The binder covered a surface of bacterial ectoine synthase made of strands and neighbouring loops, where hydrophobic side chains lay among histidines and charged groups. It was a 79-residue minibinder, and every substitution below was made in its chain. All structures and outcomes are model predictions, and none has been checked by experiment.

Target sequence: MEAFTIFQQIDNGAVHYKDHSDSLPGIKWMKHPSFHGIHLKHMIRGKDTGHIFSSHLVKIGPGCCLEMHCHENHLELHEVIEGDGFCQLIENRFDYRPGKMAVIPEKESHLVQAGGNGLILLAKFFPAML

Starting binder, the first lead: MTEEELIKKAIPLKLTKKEAKRYLKGVKSDPELDVSIKKVKPKDKKKFYSSYLVKRGKFNFLVLVYKNEDGLNPNPLLI

Predicted complex (target, then binder):
């Protein structure tokens, strides 16, 4: 067991709070309820932050698409960890690769298309989504 | 590749009428040389008023325009 990718370090790590820690390997990956080939890990939820924010790993399979949608009352931050693809807004497109960030305003319709290597990103919501 | 095959492989863009107008205006203004827009029949006529096959460089999009402004589900799709 040697050096890990950043994704593996996150997925195998923990979330540390002032008085306790949550082990992330014990949190199950969930299939996205609507879109094929997309899995979610809900690492930090509203109950953990006084509903100020939530943070999730999003894994999008090669060629899979998190189809066009919006969040009525949440600002969303994307932080790309691994893979390639793009985010399409109504009037803009952001190429995604490791290290890219995008802020998506509430009510702004967007999709995320994975390329041949898939995509792994952190999605944070303000206020918390879950 | 046939039109049917292009439609099947295209990236779906499910948009309101207002969003589709904005999107298509942007496509027409795009400096990319290889841009085309063709109106096609939506497969699900109960949900969608119209659809467009949009070529934009190496990507093909299928724009699907909701009949109603409430076409987007506001609900717990979440993320």
């Amino acid at each position: 067991m040697e050096a890990f990718t950043i994704f593996q370090q996150i997925d195998n790590g923990a979330v540390h709070y002032k008085d306790h820690s949550d082990s992330l390997p014990g949190i199950k990956w969930m299939k996205h309820p609507s879109f094929h080939g997309i899995h979610l890990k809900h690492m930090i939820r509203g109950k953990d932050t006084g509903h100020i924010f939530s943070s999730h790993l999003v894994k999008i399979g090669p060629g899979c698409c998190l189809e066009m949608h919006c969040h009525e009352n949440h600002l969303e931050l994307h932080e790309v960890i691994e893979g390639d693809g793009f985010c399409q807004l109504i009037e803009n497109r952001f190429d995604y690769r490791p290290g890219k960030m995008a802020v998506i305003p509430e009510k702004e319709s967007h999709l995320v298309q994975a390329g041949g290597n898939g995509l792994i990103l952190l999605a944070k919501f303000f206020p918390a989504m879950l | 590749m046939t039109e049917e095959e292009l439609i099947k492989k295209a990236i779906p863009l499910k948009l309101t009428k207002k969003e589709a107008k904005r999107y298509l205006k942007g496509v027409k203004s795009d400096p990319e040389l290889d841009v085309s827009i063709k109106k096609v029949k939506p497969k699900d006529k109960k949900k969608f008023y119209s659809s467009y096959l949009v070529k934009r460089g190496k990507f093909n999009f299928l724009v699907l325009v909701y009949k109603n402004e409430d076409g987007l589900n506001p609900n717990p799709l979440l993320i």

## Trial 1

With phenylalanine 59 to glutamine in strand 4 and asparagine 75 to isoleucine in a loop, the binder was expected to bind less tightly. Phe59 had packed against the target's Phe86 and Arg93, while Asn75 had no stable partner. The variant could not be placed reliably, so its new contacts were unknown. The starting design stayed the lead.

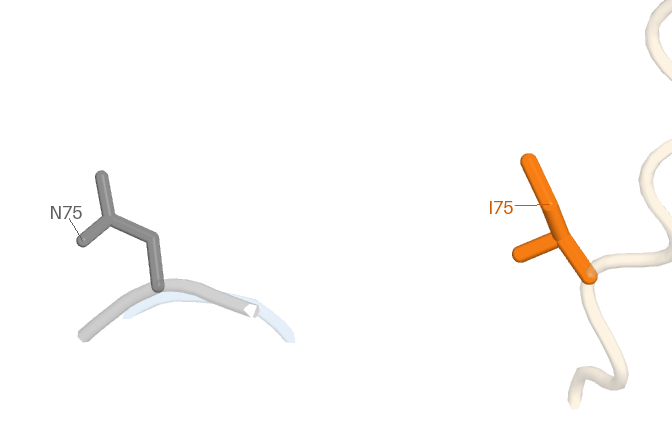
Asparagine 75 to isoleucine, overlaid on the earlier pose, with the old side chain gray, the new one orange and no target residue (blue in the close-ups) near enough to draw. Each close-up shows one of several predicted models, with close polar atoms joined by dashes; the discussion ignores those that don't recur across predictions.

## Trial 2

Changing proline 12 and leucine 13 to alanine, arginine 22 to histidine and leucine 77 to tyrosine was predicted to hurt binding, and the changes were dropped. In strand 1, Pro12 and Leu13 had rested on the target's Glu67 and Leu111. Arg22, in helix 2, had formed a salt bridge with target Glu91, which a shorter, mostly neutral histidine would struggle to keep. Loop residue Leu77 had made only glancing contact. No dependable pose emerged to separate these effects.

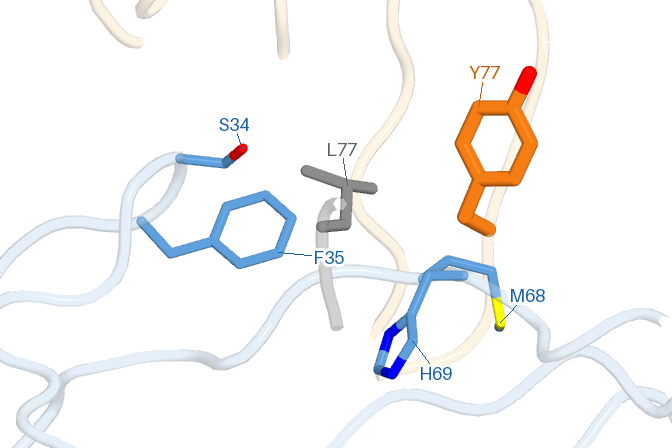
Leucine 77 to tyrosine, overlaid on the earlier pose near target Ser34, Phe35, Met68 and His69.

## Trial 3

The variant with leucine 77 to isoleucine and isoleucine 79 to lysine was predicted to bind less strongly, and was set aside. Ile79, the binder's last residue, had packed against the target's Leu40, His56 and Phe125. A charge in that largely hydrophobic site may have been costly, though the pose was too uncertain to show it.

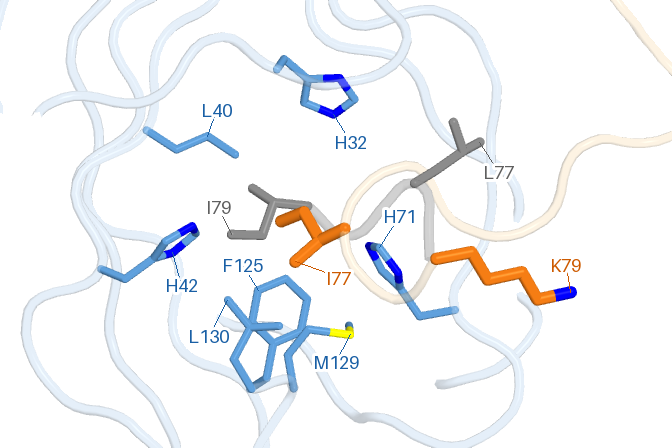
Leucine 77 to isoleucine and isoleucine 79 to lysine, with target His32, Leu40, His42 and Phe125.

## Trial 4

The form with phenylalanine 59 to threonine and leucine 77 to lysine performed better in prediction than the current lead, and replaced it. Thr59 kept the packing on target Phe86 and hydrogen-bonded to target Arg93, plausibly a better match for that polar group than a ring. Lys77 only grazed target Met129. Elsewhere, binder Phe61 gained contact with target Gln88, and binder Leu13 left target Leu111.

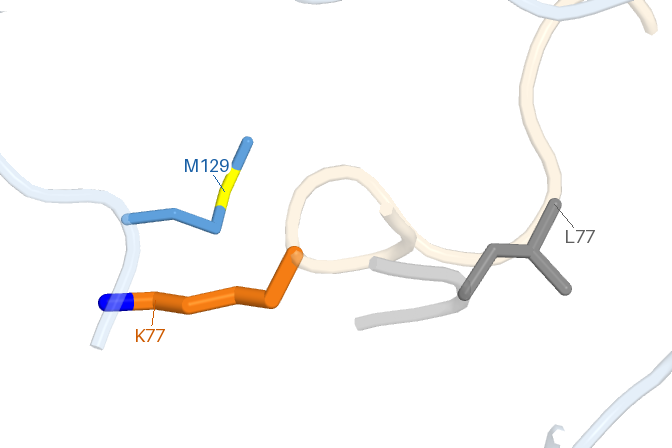
Leucine 77 to lysine beside target Met129, with the old binder overlaid on the new pose.

## Trial 5

With leucine 13 to methionine and isoleucine 79 to valine, the binder was expected to bind more tightly, and both were kept. Leu13 now lay against target Met68, and the longer, flexible methionine reached target Leu111 as well. Val79 retained the hydrophobic packing of Ile79 but lost a backbone hydrogen bond to target His32. Binder Asn73 also settled against target His69. The wider reach of Met13 may have helped.

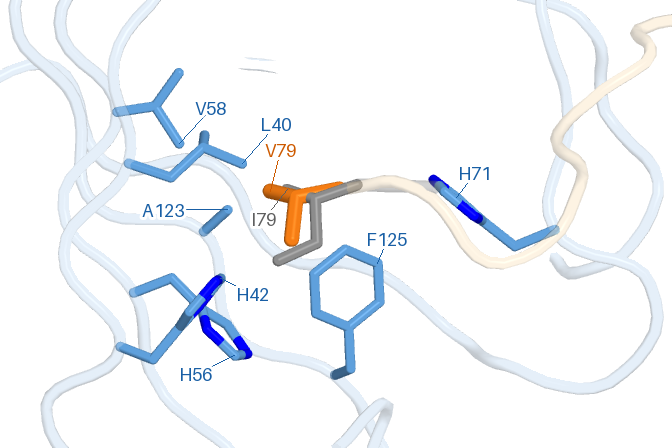
Isoleucine 79 to valine among target Leu40, His56, Val58 and Phe125.

## Trial 6

Changing isoleucine 11 to valine and tyrosine 23 to phenylalanine was predicted to help binding, giving a new lead. In strand 1, Val11 exchanged the target's Phe86 for Leu111 while staying on Gln113. In helix 2, Phe23 packed on target Ile90 as tyrosine had, suggesting that the hydroxyl was dispensable. Binder Arg56 no longer sat close to target Arg93, perhaps easing repulsion, although binder Asn73 lost its contact with target His69.

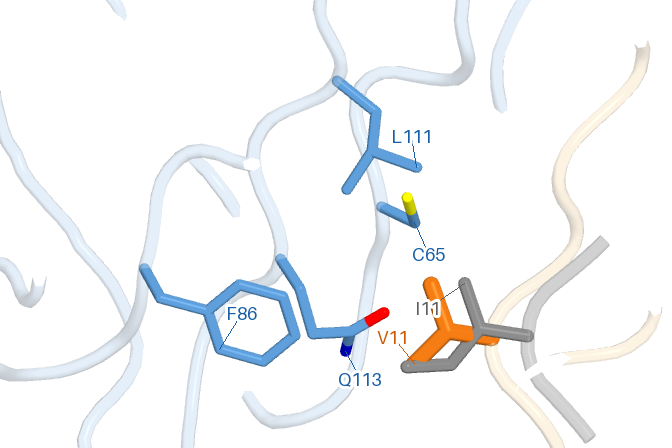
Isoleucine 11 to valine, with target Cys65, Phe86, Leu111 and Gln113.

## Trial 7

The variant with valine 11 to serine and asparagine 75 to alanine was computed to bind far less strongly, and was discarded. No reliable pose was found. Small, polar serine would offer little of the surface that Val11 had laid against the target's Leu111 and Gln113. Asn75 had no regular partner, but its loss could not be excluded as a cause.

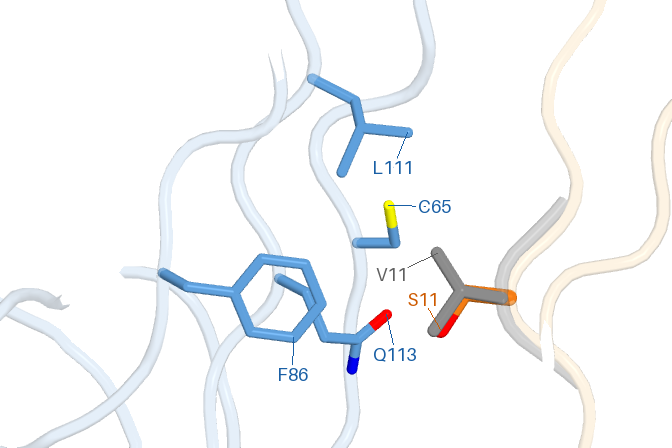
Valine 11 to serine, overlaid on the earlier pose near target Phe86, Leu111 and Gln113.

## Trial 8

The form with valine 11 to isoleucine, lysine 14 to arginine, threonine 59 to phenylalanine and loop proline 74 to valine was modelled as far worse than the current lead, which stood. The substitutions at 11 and 59 restored starting residues, giving up the hydroxyl that could bond to target Arg93. Lys14, in strand 1, had paired with target Glu67, and Pro74 had brushed target His69. Without a trustworthy pose, the cause stayed open.

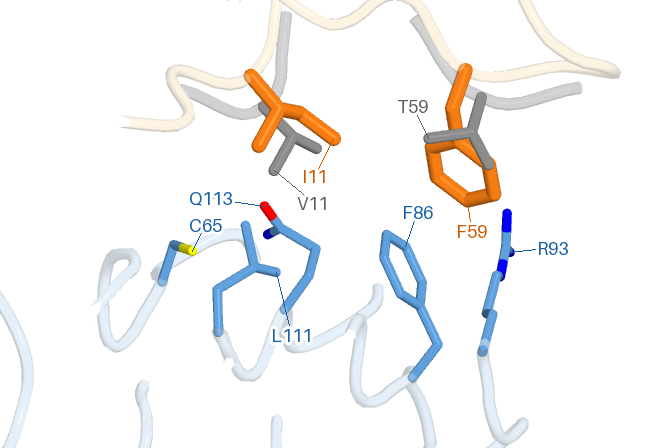
Valine 11 to isoleucine and threonine 59 to phenylalanine, with target Phe86, Arg93, Leu111 and Gln113.

## Trial 9

With lysine 14 to arginine and asparagine 75 to isoleucine, the binder was expected to bind much less tightly, and neither was kept. Arg14 preserved the salt bridge to target Glu67, and Ile75 lightly touched the target's Ser34 and His69. Binder Pro12 came away from target Glu67, but these small shifts did not explain so large a drop.

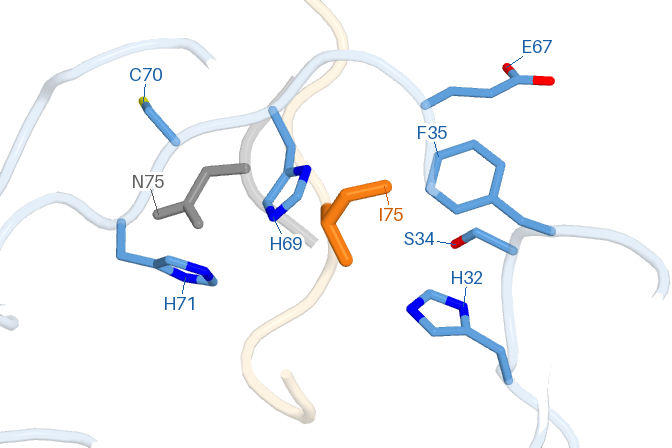
Asparagine 75 to isoleucine near target Ser34, Phe35, His69 and Cys70.

## Trial 10

Changing valine 11 to phenylalanine and phenylalanine 61 to leucine was predicted to hurt binding badly, leaving the lead unchanged. The variant had no well-defined placement. A ring at 11 may have crowded the site by target Leu111, while leucine in strand 4 removed the flat surface that Phe61 had presented to the target's Phe86 and Gln88.

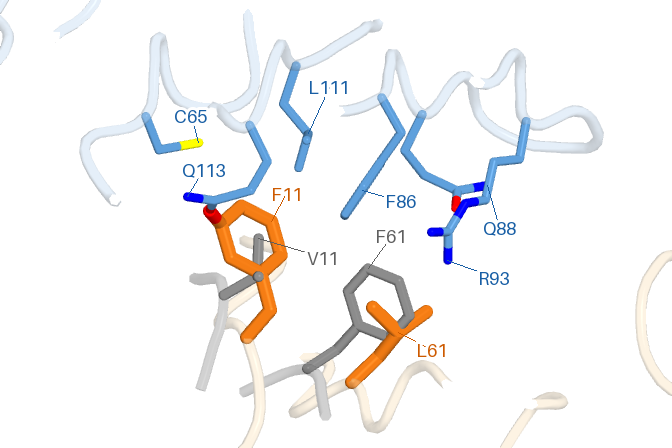
Valine 11 to phenylalanine and phenylalanine 61 to leucine, with target Phe86, Gln88, Leu111 and Gln113.

## Trial 11

The variant with valine 11 to proline and arginine 22 to phenylalanine was predicted to bind far less strongly, and was not retained. Its pose was unresolved. Proline lacks a backbone NH and could have distorted strand 1, and phenylalanine could not replace the salt bridge from Arg22 to target Glu91.

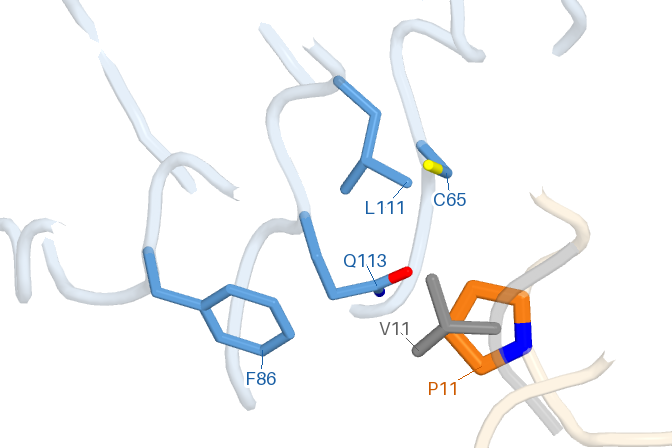
Valine 11 to proline, overlaid on the earlier pose near target Phe86, Leu111 and Gln113.

## Trial 12

The form with leucine 15 to aspartate and leucine 78 to valine performed far worse in prediction than the current lead, and was dropped. Leu15, in strand 1, had packed on target Met68, and Leu78, in the terminal loop, on target Pro33. A carboxylate and a shorter side chain might each have weakened that nonpolar packing, but there was no convincing pose to inspect.

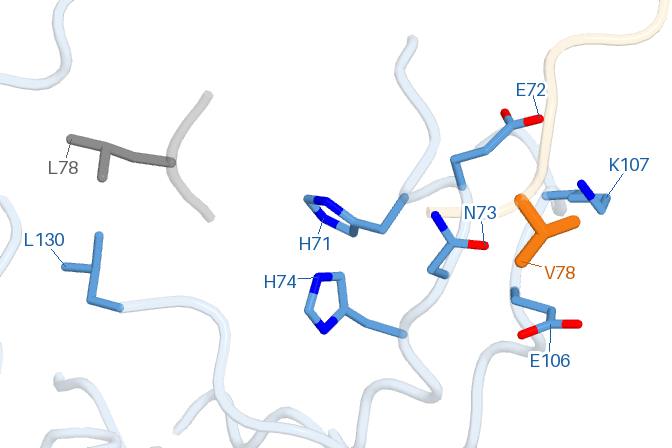
Leucine 78 to valine, overlaid on the earlier pose near target His71, Glu72, Asn73 and Leu130.

## Trial 13

With lysine 14 to leucine, arginine 22 to asparagine, asparagine 75 to threonine and proline 76 to methionine, the binder was expected to bind much less tightly, so the lead stayed. The pose changed. The salt bridges to the target's Glu67 and Glu91 were gone, and Asn22 lay against target Pro62 instead. Leu14, Thr75 and Met76 had no lasting partners, whereas loop residue Pro76 had skimmed the target's Cys70 and His71. The lost charges may have helped orient the binder.

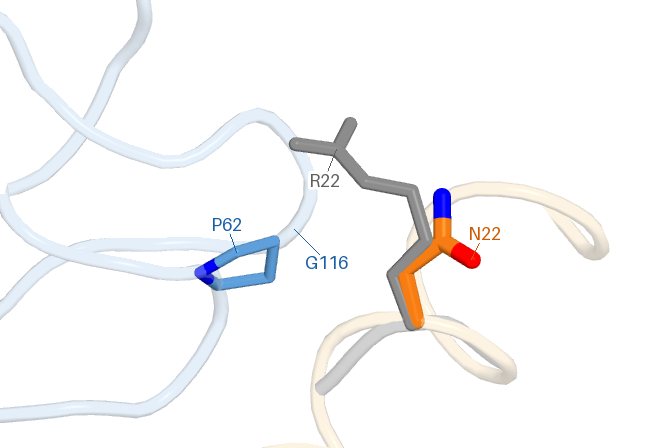
Arginine 22 to asparagine near target Pro62 and Gly116, with the old binder overlaid on the new pose.

## Trial 14

Changing glutamate 19 to aspartate, threonine 59 to aspartate, phenylalanine 61 to alanine and leucine 78 to glutamine was predicted to hurt binding, and the set was rejected. Asp59 formed a salt bridge with target Arg93, and Gln78 hydrogen-bonded to target Ser34. However, Ala61 lost the packing on the target's Phe86 and Gln88, and the shorter Asp19, in helix 2, lost a hydrogen bond to target Ser109. Binder Arg56 bonded to target Gln88 but again approached the like charge of target Arg93, and binder Pro12 left target Glu67. The new polar contacts apparently did not offset the losses.

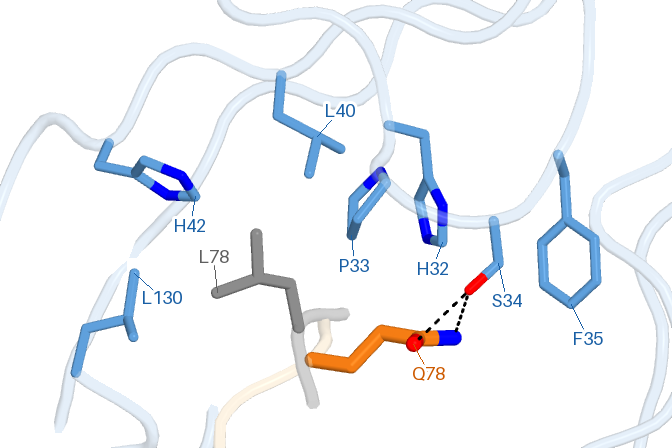
Leucine 78 to glutamine, with target His32, Pro33, Ser34 and Leu40.

## Trial 15

The variant with phenylalanine 23 to isoleucine and leucine 78 to valine was computed to bind far less strongly, and was abandoned. It could not be positioned with any certainty. Both substitutions remained hydrophobic, but the smaller, β-branched side chains may have fallen short of the target's Ile90 and Pro33, respectively.

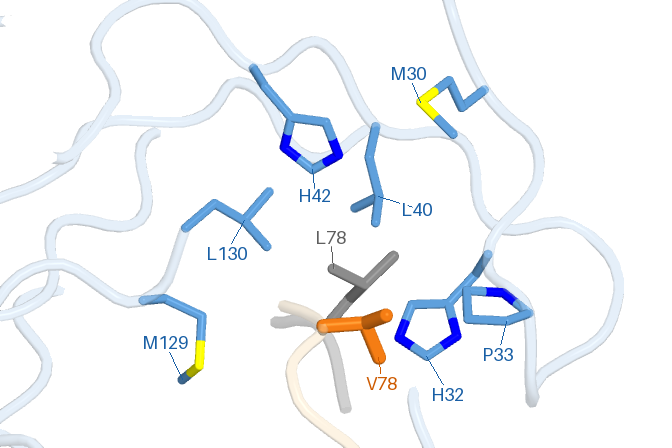
Leucine 78 to valine, with target His32, Pro33, Leu40 and Leu130.

## Trial 16

The form with proline 31 to lysine and proline 74 to lysine, both in loops, was modelled as better than the current lead and took its place. Position 31 had no stable target contact before or after. Pro74 had only brushed target His69, whereas Lys74 packed on target Cys70, and binder Asn73 regained target His69. Removing the rigid proline may have let this loop fit more closely.

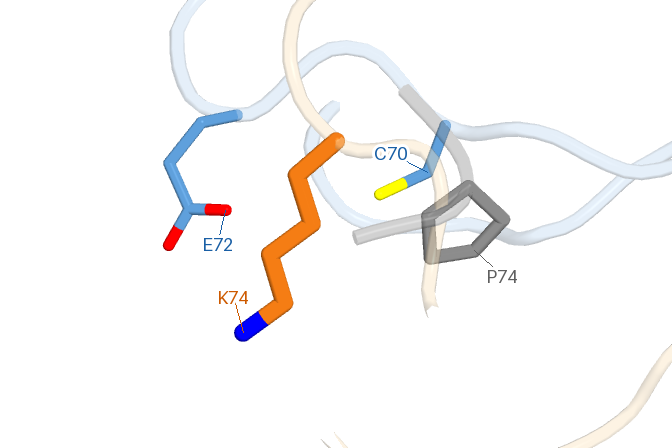
Proline 74 to lysine beside target Cys70 and Glu72, with the old binder overlaid on the new pose.

## Trial 17

With glutamate 19 to leucine, glycine 26 to serine, glycine 71 to aspartate and leucine 72 to phenylalanine, the binder was expected to bind more tightly, and all were kept. In helix 2, Leu19 gave up the hydrogen bond to target Ser109 but stayed on target Ile90, and Ser26 newly touched target Glu91. In the terminal loop, Asp71 found no partner, while Phe72 packed on the target's Met68 and His69, where leucine had merely grazed Ser109. Binder Asn75 gained a hydrogen bond to target Glu72, and binder Leu78 reached target Leu130, while binder Met13 left the target's Met68 and Gln88. The added packing plausibly outweighed the losses.

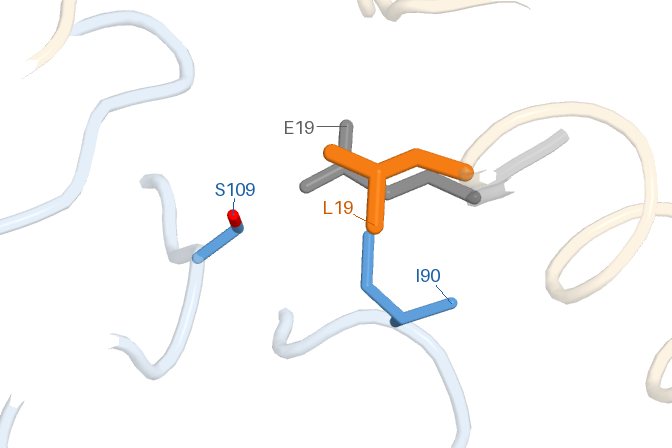
Glutamate 19 to leucine, with target Ile90 and Ser109.

## What the target favored

The design from trial 17 was the best overall. It carried the substitutions from trials 4, 5, 6, 16 and 17 and was predicted to bind far better than the start, with a confidently modelled interface.

Final sequence: MTEEELIKKAVPMKLTKKLAKRFLKSVKSDKELDVSIKKVKPKDKKKFYSSYLVKRGKTNFLVLVYKNEDDFNKNPKLV

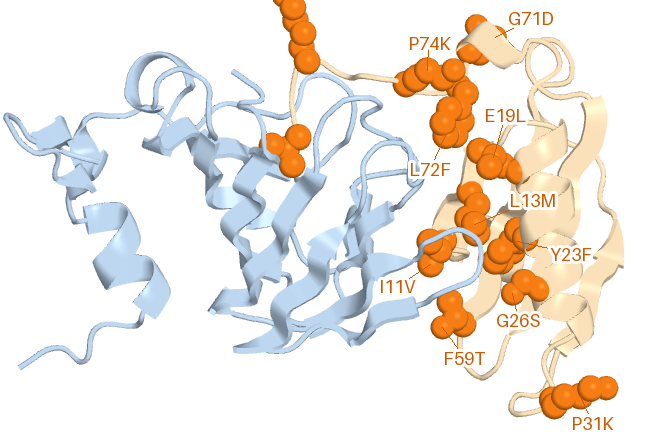
The final complex, with the target pale blue, the binder pale orange and side chains that differ from the start as orange spheres.

Because substitutions always came in groups, single-position preferences remain inferences. In strand 1, the predictions favored compact valine at 11 and methionine at 13 against target Leu111, proline at 12, and leucine at 15 against target Met68. In helix 2, they favored leucine at 19 and phenylalanine at 23 against target Ile90. Lys14 and Arg22 supplied positive charges for the target's Glu67 and Glu91. In strand 4, a small hydrogen-bonding threonine at 59 suited target Arg93, and an aromatic ring at 61 suited target Phe86.

In the terminal loop, the predictions favored phenylalanine at 72 against the target's Met68 and His69. Binder Asn73 and Asn75 made backbone hydrogen bonds to target Cys70, while Lys74 formed a salt bridge and Asn75 hydrogen bonds with target Glu72. Leucine at 78 and valine at 79 packed around target Leu40, with Val79 also meeting target Val58 and Phe125.

The predictions disfavored variants with a charge at 15 or 79, serine, proline or a bulky ring at 11, smaller side chains at 23, 61 or 78, or replacements for Lys14, Arg22 or Asn75.